Designing a minibinder against a penicillin-binding transpeptidase domain

Our target is a penicillin-binding transpeptidase domain-containing protein from Roseobacteraceae.

Target sequence: MAVFNLSRACRRFGWAIAAVTAMSNVSLADAVLDRDLFADTIGDKSSSFLALDLQSDQRCMLSDSDLETRHAPWSTFKIPNMLIALGTGHATGINDWRDWDRERRPPLAYWPREWRQGQTLESAFRRSALWYFQDIALDVGAPQYRETLTQWGYGNASAPNGSDSFWLGGPLALSVNEQTRFLQRLLTGGLTVDKAHLAGLMQAAEAGPLGNLTLYGKTGAGPVREGEFSGMFEGWYVGWLMHGDATKVVFAHHARGRNFSAIRSFRQSFAKDLLIACGFATGAK

Starting minibinder: DDVKATVELKKGDKSVRSDAAAAKKIGNNLELMFMATLKDDDGVEDYFVVALLDENGDITVDVFVSDDDDDLDLEIIVEIEKNGKKSKLHKKF

The predicted pose of the binder on its target:
């Protein structure tokens, strides 16, 4: 008899006499949220979502999510890039100041005014100030990126020589599954990362409360067709939930819409809705 | 050939007008980019506006801002004159 209490509950069934006994002891059933219950919110957008409870290893996903197709990380790459900058010493801490060099980094039409000034590592992360991290990328160099990203299992680990933009539309790419796995390894001590550097990342990525937990995250977005800002956009919201000092959940949300406005707030707001629907956070505000 | 384009942004009782900062051909269409800043007592917000004028004279518009609210309470009015022909769009976000 299949029993469904809510759309977030899904049970796999198994066959075989020996498997029945083993399955009675498994508490790690994946939760699958019914996409149809969110149809009005999703509209004509694409949306793929995965969350992982770090205590139980229980997964929660939006049904029919594409967890395996790789996409450019866009500004979500600032998470690993901050850690690489700190780990290689090309940033000495989250207060590491860099002046904006207008001659070497002339402003483009889409730059907000807040990018047109000097930044710390933390302020560049929060403002998503591209030029700061592009200068970091040139200082670190492609061989170091390829080595570290390969060691961390960060998607295809693609960083061409001389590139300061390999995370913007490619060639660097990773899947929803790979984003979630990277965060899991990072936050459970599975990567070689200094505790002080991780603490700096947490300070920069803090996004306020979600129920009784604290949300940490980073957005990313860019045009699906290079340089075509009037067309279809893709984007991310990736992050984690903490209770006190304990990391409880990691998650990744990838979306695509007919333009940027279609996904601008949807990336974060729908990820929060799904975390609540998973039972990983309490509802309301 | 001869293109003039302006945007007007309205939020509450504040407004700003800006000329196109850049133009780019995309196939037979024209993509226009505007930067505009609104200042009020609470601070300064930058808006990057992108309009696409197609070969039929129809305009679509989008706005880029860091604010994650679903409702920006923003009106955008785009006027484009190309080779003497005027096109106008008024959209709320």
């Amino acid at each position: 008899m299949a029993v469904f209490n809510l759309s977030r509950a899904c049970r796999r069934f198994g066959w075989a006499i020996a498997a029945v006994t083993a399955m009675s002891n498994v508490s790690l059933a994946d939760a699958v949220l019914d996409r149809d219950l969110f149809a009005d919110t999703i509209g004509d957008k694409s949306s793929s979502f995965l969350a992982l409870d770090l205590q139980s290893d229980q997964r929660c996903m939006l049904s029919d999510s594409d967890l395996e197709t790789r996409h450019a990380p866009w500004s979500t790459f600032k998470i690993p890039n901050m850690l690489i900058a700190l780990g290689t010493g090309h940033a000495t801490g989250i207060n590491d100041w860099r002046d904006w060099d207008r001659e070497r980094r002339p402003p483009l039409a889409y730059w907000p005014r807040e990018w047109r000034q000097g930044q710390t590592l933390e302020s560049a992360f929060r403002r998503s100030a591209l030029w700061y991290f592009q200068d970091i990328a040139l200082d670190v160099g492609a061989p170091q990126y390829r080595e570290t990203l390969t060691q961390w299992g960060y998607g295809n680990a693609s960083a061409p020589n001389g590139s300061d933009s390999f995370w913007l539309g490619g060639p660097l790419a990773l899947s929803v599954n790979e984003q979630t796995r990277f965060l899991q390894r990072l936050l459970t001590g599975g990567l070689t990362v200094d505790k002080a550097h991780l603490a700096g990342l947490m300070q920069a990525a803090e996004a306020g409360p979600l129920g009784n937990l604290t949300l940490y995250g980073k957005t990313g977005a860019g045009p699906v067709r290079e340089g075509e800002f009037s067309g279809m956009f893709e984007g991310w919201y990736v992050g984690w939930l903490m209770h006190g000092d304990a990391t409880k959940v990691v998650f990744a949300h990838h979306a695509r819409g007919r333009n940027f406005s279609a996904i601008r707030s949807f990336r974060q707001s729908f990820a929060k809705d799904l975390l609540i629907a998973c039972g990983f956070a309490t509802g309301a505000k | 050939d001869d293109v003039k384009a302006t945007v007007e942004l309205k939020k509450g009782d504040k407004s700003v007008r800006s000329d196109a900062a850049a133009a780019k051909k995309i196939g037979n269409n024209l993509e226009l980019m505007f930067m505009a800043t609104l200042k009020d007592d609470d601070g300064v917000e930058d808006y990057f506006v992108v309009a696409l004028l197609d070969e039929n004279g129809d305009i679509t518009v989008d706005v880029f801002v860091s604010d994650d609210d679903d409702d920006l309470d923003l009106e955008i009015i785009v006027e484009i004159e190309k080779n003497g022909k005027k096109s106008k769009l008024h959209k709320k976000f």

All structures and effects on binding here are computed predictions, not measurements.

Candidate 1. We begin with F48M, D62K and L72E in the binder, and get a far poorer predicted binder than the starting design. The model cannot place it reliably, so consider what the original residues do. F48 rests against the target's A109, Y110 and F229, D62 hydrogen-bonds to the backbone of target F260 and S261, and L72 leans on target R264. Lysine cannot accept hydrogen bonds as aspartate does, which may be part of the cost.

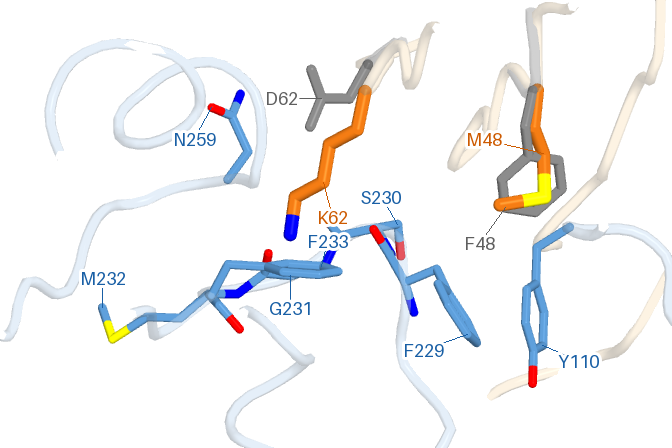
D62K and F48M near target Y110, F229 and N259, with old side chains gray, new ones orange and target residues blue. In every panel, a dashed line is a polar contact in that particular model; only those that persist from model to model count as bonds in the text.

Candidate 2. Back on the starting design, V3I and M33Q leave predicted binding about the same, and neither is kept. Binder position 3 makes no lasting contact either way. M33 lies against target F229, whereas glutamine only grazes F229 and A109. Nearby, the binder's M35 shifts from target Y110 to A109. The methionine at 33 seems dispensable.

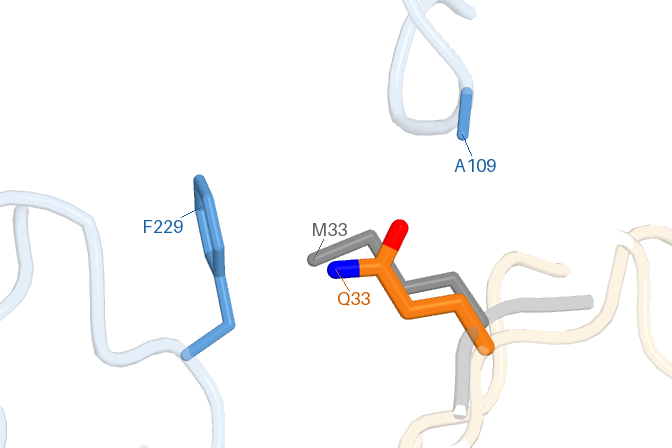
M33Q beside the target's A109 and F229.

Candidate 3. With F48Y, L52V and F64Y, the design is much less likely to bind, by the model, and has no dependable bound structure. In the starting design, F64 nestles among the target's F229, F233 and F260, while L52 touches target S230. A tyrosine hydroxyl could be costly to bury among those rings, though we cannot separate that from the other two changes.

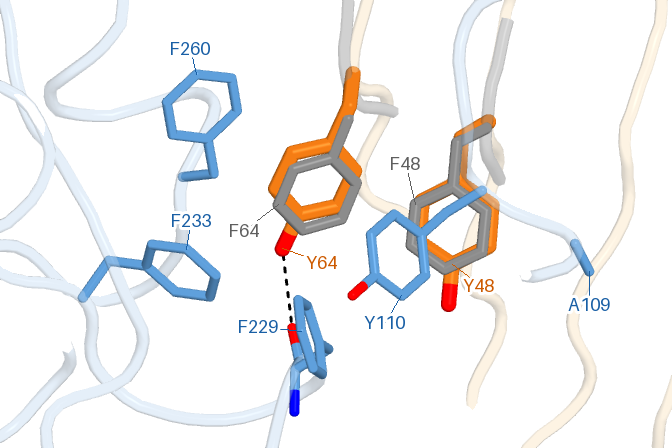
F64Y and F48Y with target A109, Y110, F229, F233 and F260.

Candidate 4. D46E, V63N and D69H together underperform the starting design by a wide margin in silico. E46 keeps the contacts with target P112 and R113 and adds a salt bridge to R113. Binder position 63 trades its backbone hydrogen bond to target S261 for bonds to R264, while binder positions 67 and 69 lose their backbone bonds to that arginine. Disturbing this loop may outweigh the added salt bridge.

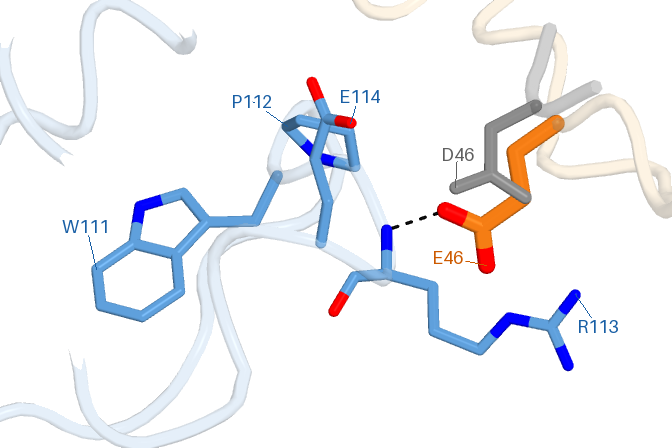
D46E alongside target W111, P112, R113 and E114.

Candidate 5. Next come K39G and D62Q, which are predicted to destabilize the complex severely. No convincing pose emerges. Binder K39 has no lasting target contact, so suspicion falls on D62, whose short, charged side chain bonds to both the backbone and the hydroxyl of target S261. Glutamine is longer and neutral. Still, glycine in a strand could also loosen the binder's fold.

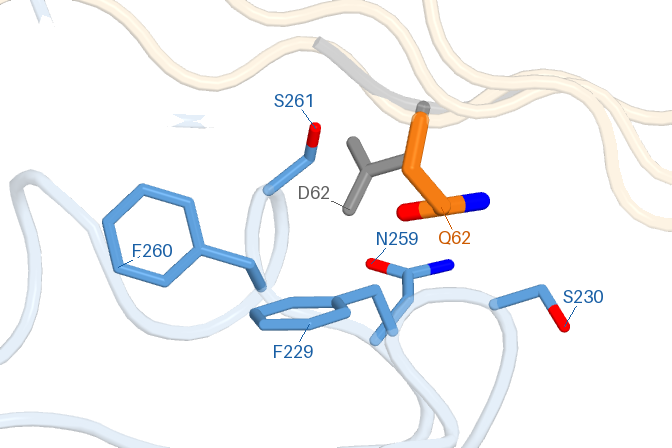
D62Q near the target's N259, F260 and S261.

Candidate 6. Combining D46L, D68H and D70Y gives what is expected to be a much weaker binder. Its position on the target is uncertain. Originally, D46 hydrogen-bonds to the backbone of target R113, D70 bonds to target S265, and D68 only skims the surface. A leucine side chain cannot make the bond at 46, which is one plausible contributor.

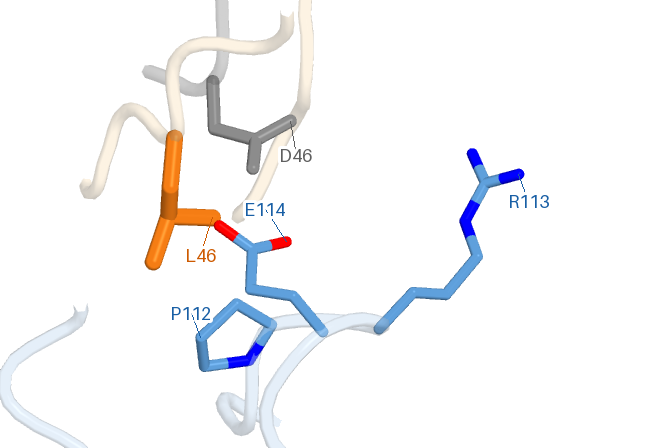
D46L with target P112, R113 and E114.

Candidate 7. I26L, V50F and F64K make a far poorer predicted binder than the start. The model settles on no clear arrangement. Before the changes, I26 touches target E228, V50 sits against target F229 and S230, and F64 meets the target's three phenylalanines. A charge probably suits that oily patch badly, and a ring at 50 may crowd it.

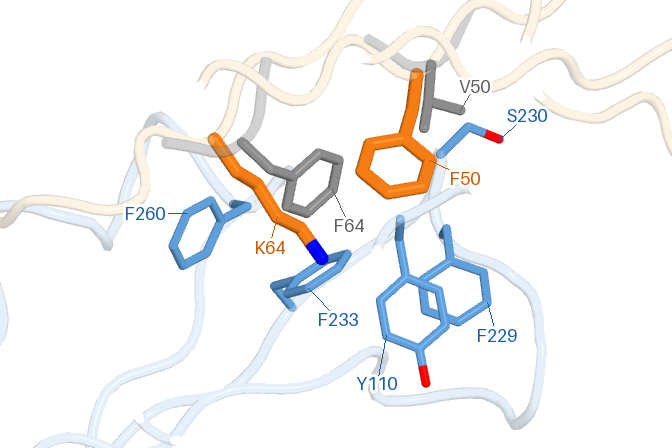
F64K and V50F with target F229, S230, F233 and F260.

Candidate 8. Now take I26V, V44I and D70N, which underperform the starting design in silico. The shorter V26 no longer reaches target E228, while I44 still meets target R113. N70 gives up the hydrogen bond to target S265 and bonds through its backbone to target R264, as binder D69 stops doing so. Several small losses may be adding up.

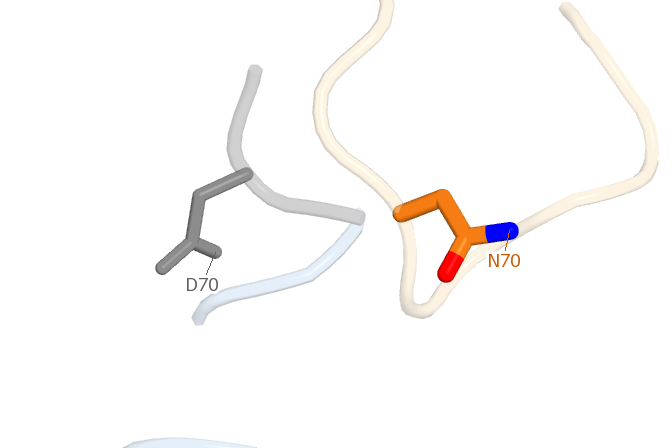
D70N, with the old binder laid onto the new pose and no target residue near enough to draw.

Candidate 9. M35P and D69E yield a better predicted binder. Proline gives up methionine's contact with target Y110 and merely brushes A109, and binder F48 loses touch with target F229. E69 keeps the backbone hydrogen bond to target R264. These contacts do not explain the gain. Both changes carry forward into the best design so far.

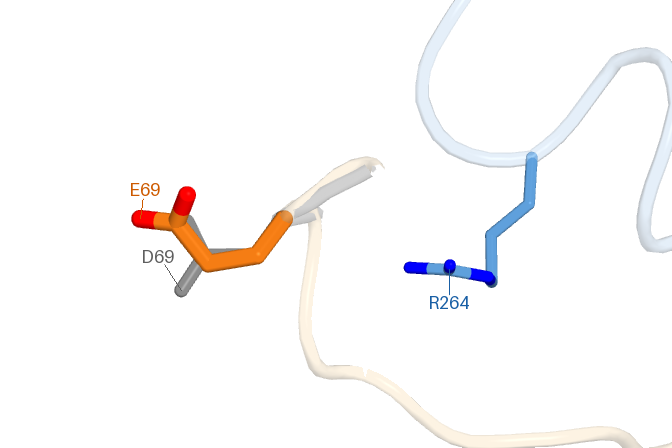
D69E next to target R264.

Candidate 10. On that new background, M33A, D62L and E69Y make binding much less likely, by the model. There is no trustworthy pose to inspect. Alanine trims away most of the side chain that meets target F229, and leucine cannot reproduce the hydrogen bonds from D62 to target F260 and S261. Since position 33 tolerates glutamine and position 69 bonds through its backbone, D62L is the leading suspect, though it is not isolated.

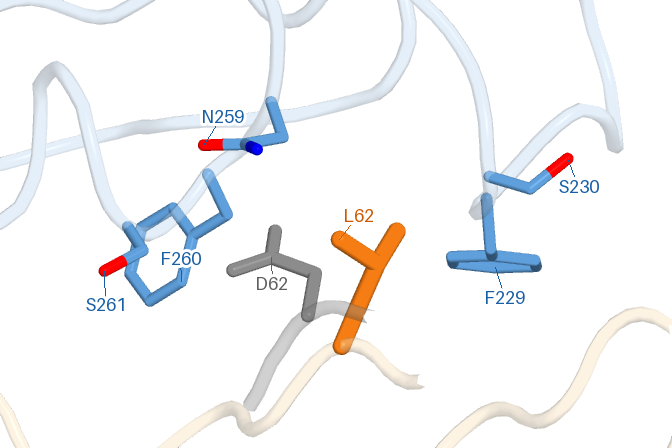
D62L near target F229, N259, F260 and S261.

Candidate 11. D62E, E69K and L72Y greatly underperform the best design so far in silico. E62 hydrogen-bonds to target N259 and S261, but no longer to the backbone of F260 and S261. K69 retains its backbone bond to target R264, which Y72 hardly reaches. Elsewhere, binder V63 loses target S261 and binder F64 loses target F229. This suggests that length matters at 62, even when the charge is preserved.

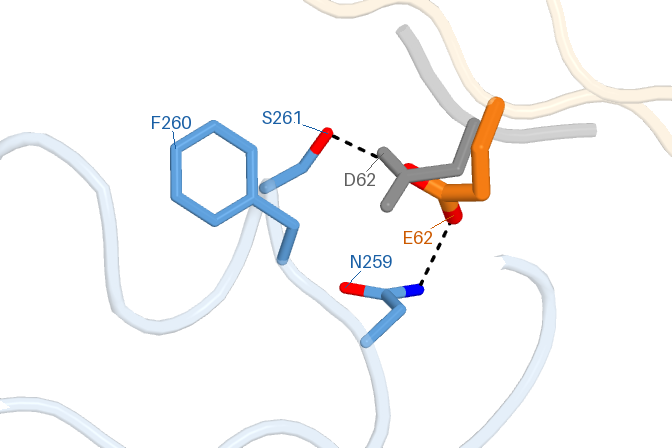
D62E with the target's N259, F260 and S261.

Candidate 12. T37V, V65T and L89A are predicted to stabilize the complex. Where T37 only grazes target R113, valine packs against it, perhaps because a methyl suits the arginine's carbon stem better than a hydroxyl does. Binder position 65 touches target R264 before and after, and position 89 has no lasting contact. We cannot credit any one change, and all three join the best design so far.

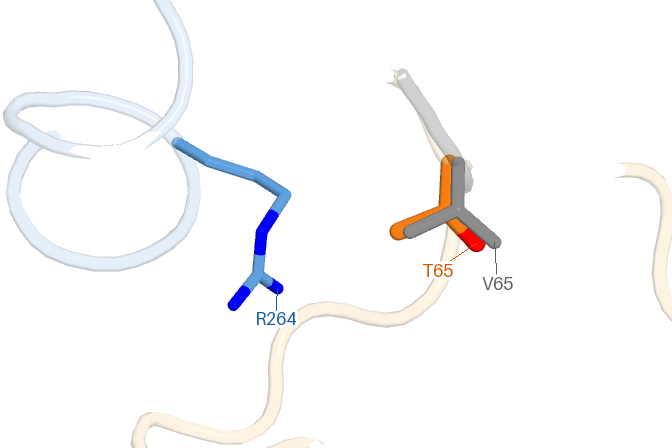
V65T beside target R264.

Candidate 13. With D46F, F48I and V50L, the expected result is a much weaker binder. F46 lies against target W111 and P112 but forfeits the salt bridge that D46 now makes to R113. I48 retains target Y110 and loses A109, while L50 keeps the same partners as valine. Binder E31 also loses its bond to the backbone of target F229. Hydrophobic bulk seems a poor exchange for these polar contacts.

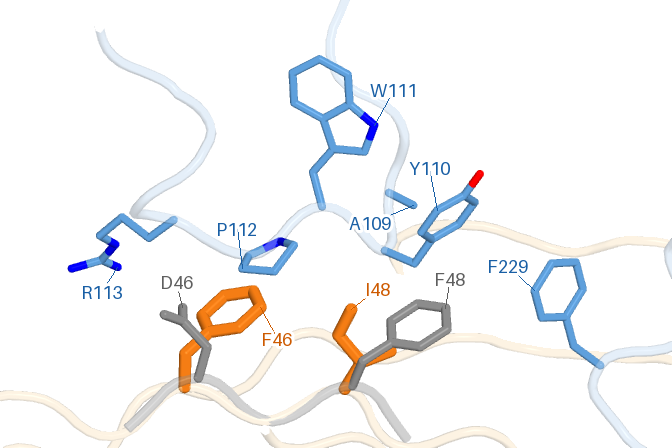
D46F and F48I with target A109, Y110, W111, P112 and R113.

Candidate 14. D1E and V44L perform on a par with the best design so far in silico, and are not carried forward. The binder's first residue makes no lasting contact in either form. Leucine at 44 rests on target R113 just as valine does, so its extra carbon appears to add little.

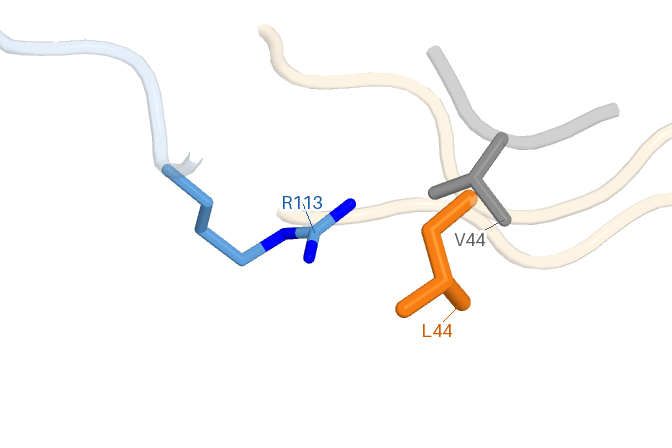
V44L next to target R113.

Candidate 15. K14N, D67S and D68L outperform the best design so far in silico. D68 only skims the target's R264, S265 and Q268, whereas leucine settles against target T219 and Q268. Even polar residues offer carbon surfaces, so this new packing is a plausible source of the gain, although the changes are only tested together. S67 preserves the backbone bond to target R264, and binder position 14 stays out of the interface. We keep all three.

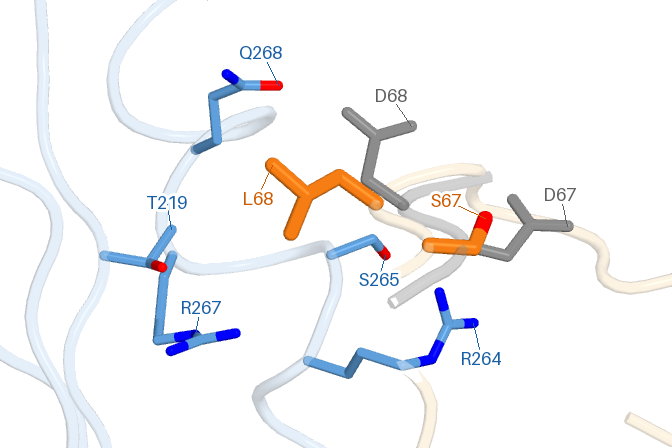
D68L and D67S with target T219, R264, S265 and Q268.

Candidate 16. Adding V44I, E69Y and F93W produces a poorer predicted binder. Each position keeps its target partner: I44 touches R113, Y69 bonds through its backbone to R264, and W93 rests on S261. The contacts leave the decline unexplained, though removing a negative charge near an arginine could contribute.

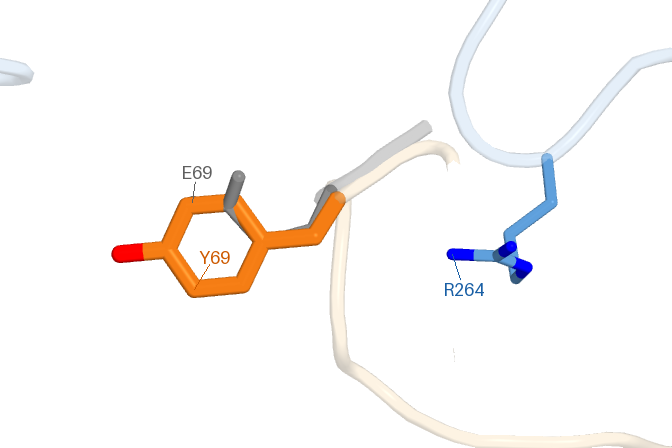
E69Y alongside target R264.

Candidate 17. D46I, F48G and L68S are predicted to destabilize the complex greatly. Neither I46 nor G48 keeps a hold on the target, and S68 makes only glancing contact in place of leucine's packing. Binder V37 and V44 also lose target R113. Although binder M33 and P35 now meet target Y110 and A109, that apparently fails to compensate.

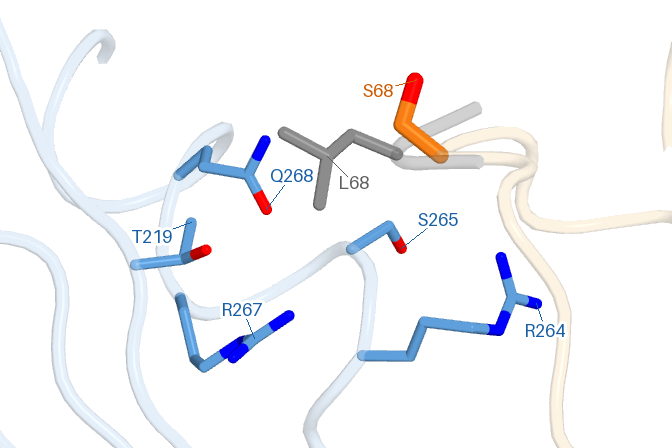
L68S with target T219, R264, S265 and Q268.

The best design overall is candidate 15, a far better predicted binder than the start, with a confidently modelled interface. It carries K14N, M35P, T37V, V65T, D67S, D68L, D69E and L89A.

Final sequence: DDVKATVELKKGDNSVRSDAAAAKKIGNNLELMFPAVLKDDDGVEDYFVVALLDENGDITVDVFTSSLEDDLDLEIIVEIEKNGKKSKAHKKF

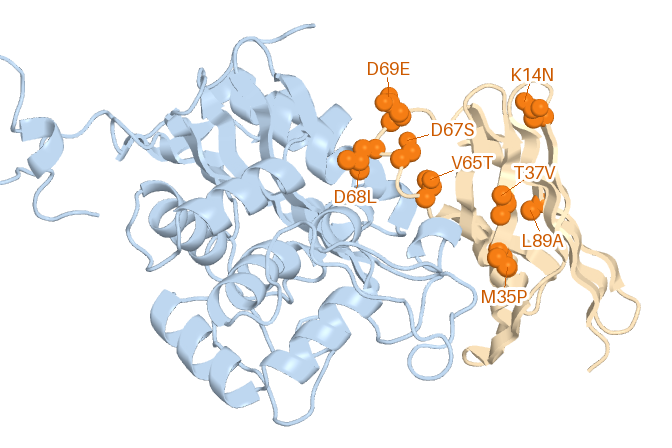
The whole final complex, with the target pale blue, the binder pale orange and side chains that differ from the start as orange spheres.

So what does this target want from a binder? Because the changes come in groups, the answer at each position is an inference. The predictions favor two aspartates and two phenylalanines on the binder's strands. D46 engages the backbone and charge of target R113, and D62 hydrogen-bonds to target F260 and S261. F48 covers target A109 and Y110, and F64 sits among target F229, F233 and F260. Every candidate that replaces one of these four is a far poorer predicted binder, even with substitutes as similar as glutamate or tyrosine.

Around them, the favored design has compact hydrophobic side chains: V37 and V44 on target R113, I26 on target E228, and V50 on target F229 and S230, where binder E31 supplies hydrogen bonds. In the binder's loop, the predictions favor backbone bonds from 67 and 69 to target R264, an acidic residue at 69, aspartate at 70 for target S265, leucine at 68 against target T219 and Q268, and leucine at 72 against target R264.

The predictions argue against putting polar groups into the target's phenylalanine patch, enlarging binder position 50, shrinking position 48, or exchanging the hydrogen-bonding aspartates for longer or oilier side chains.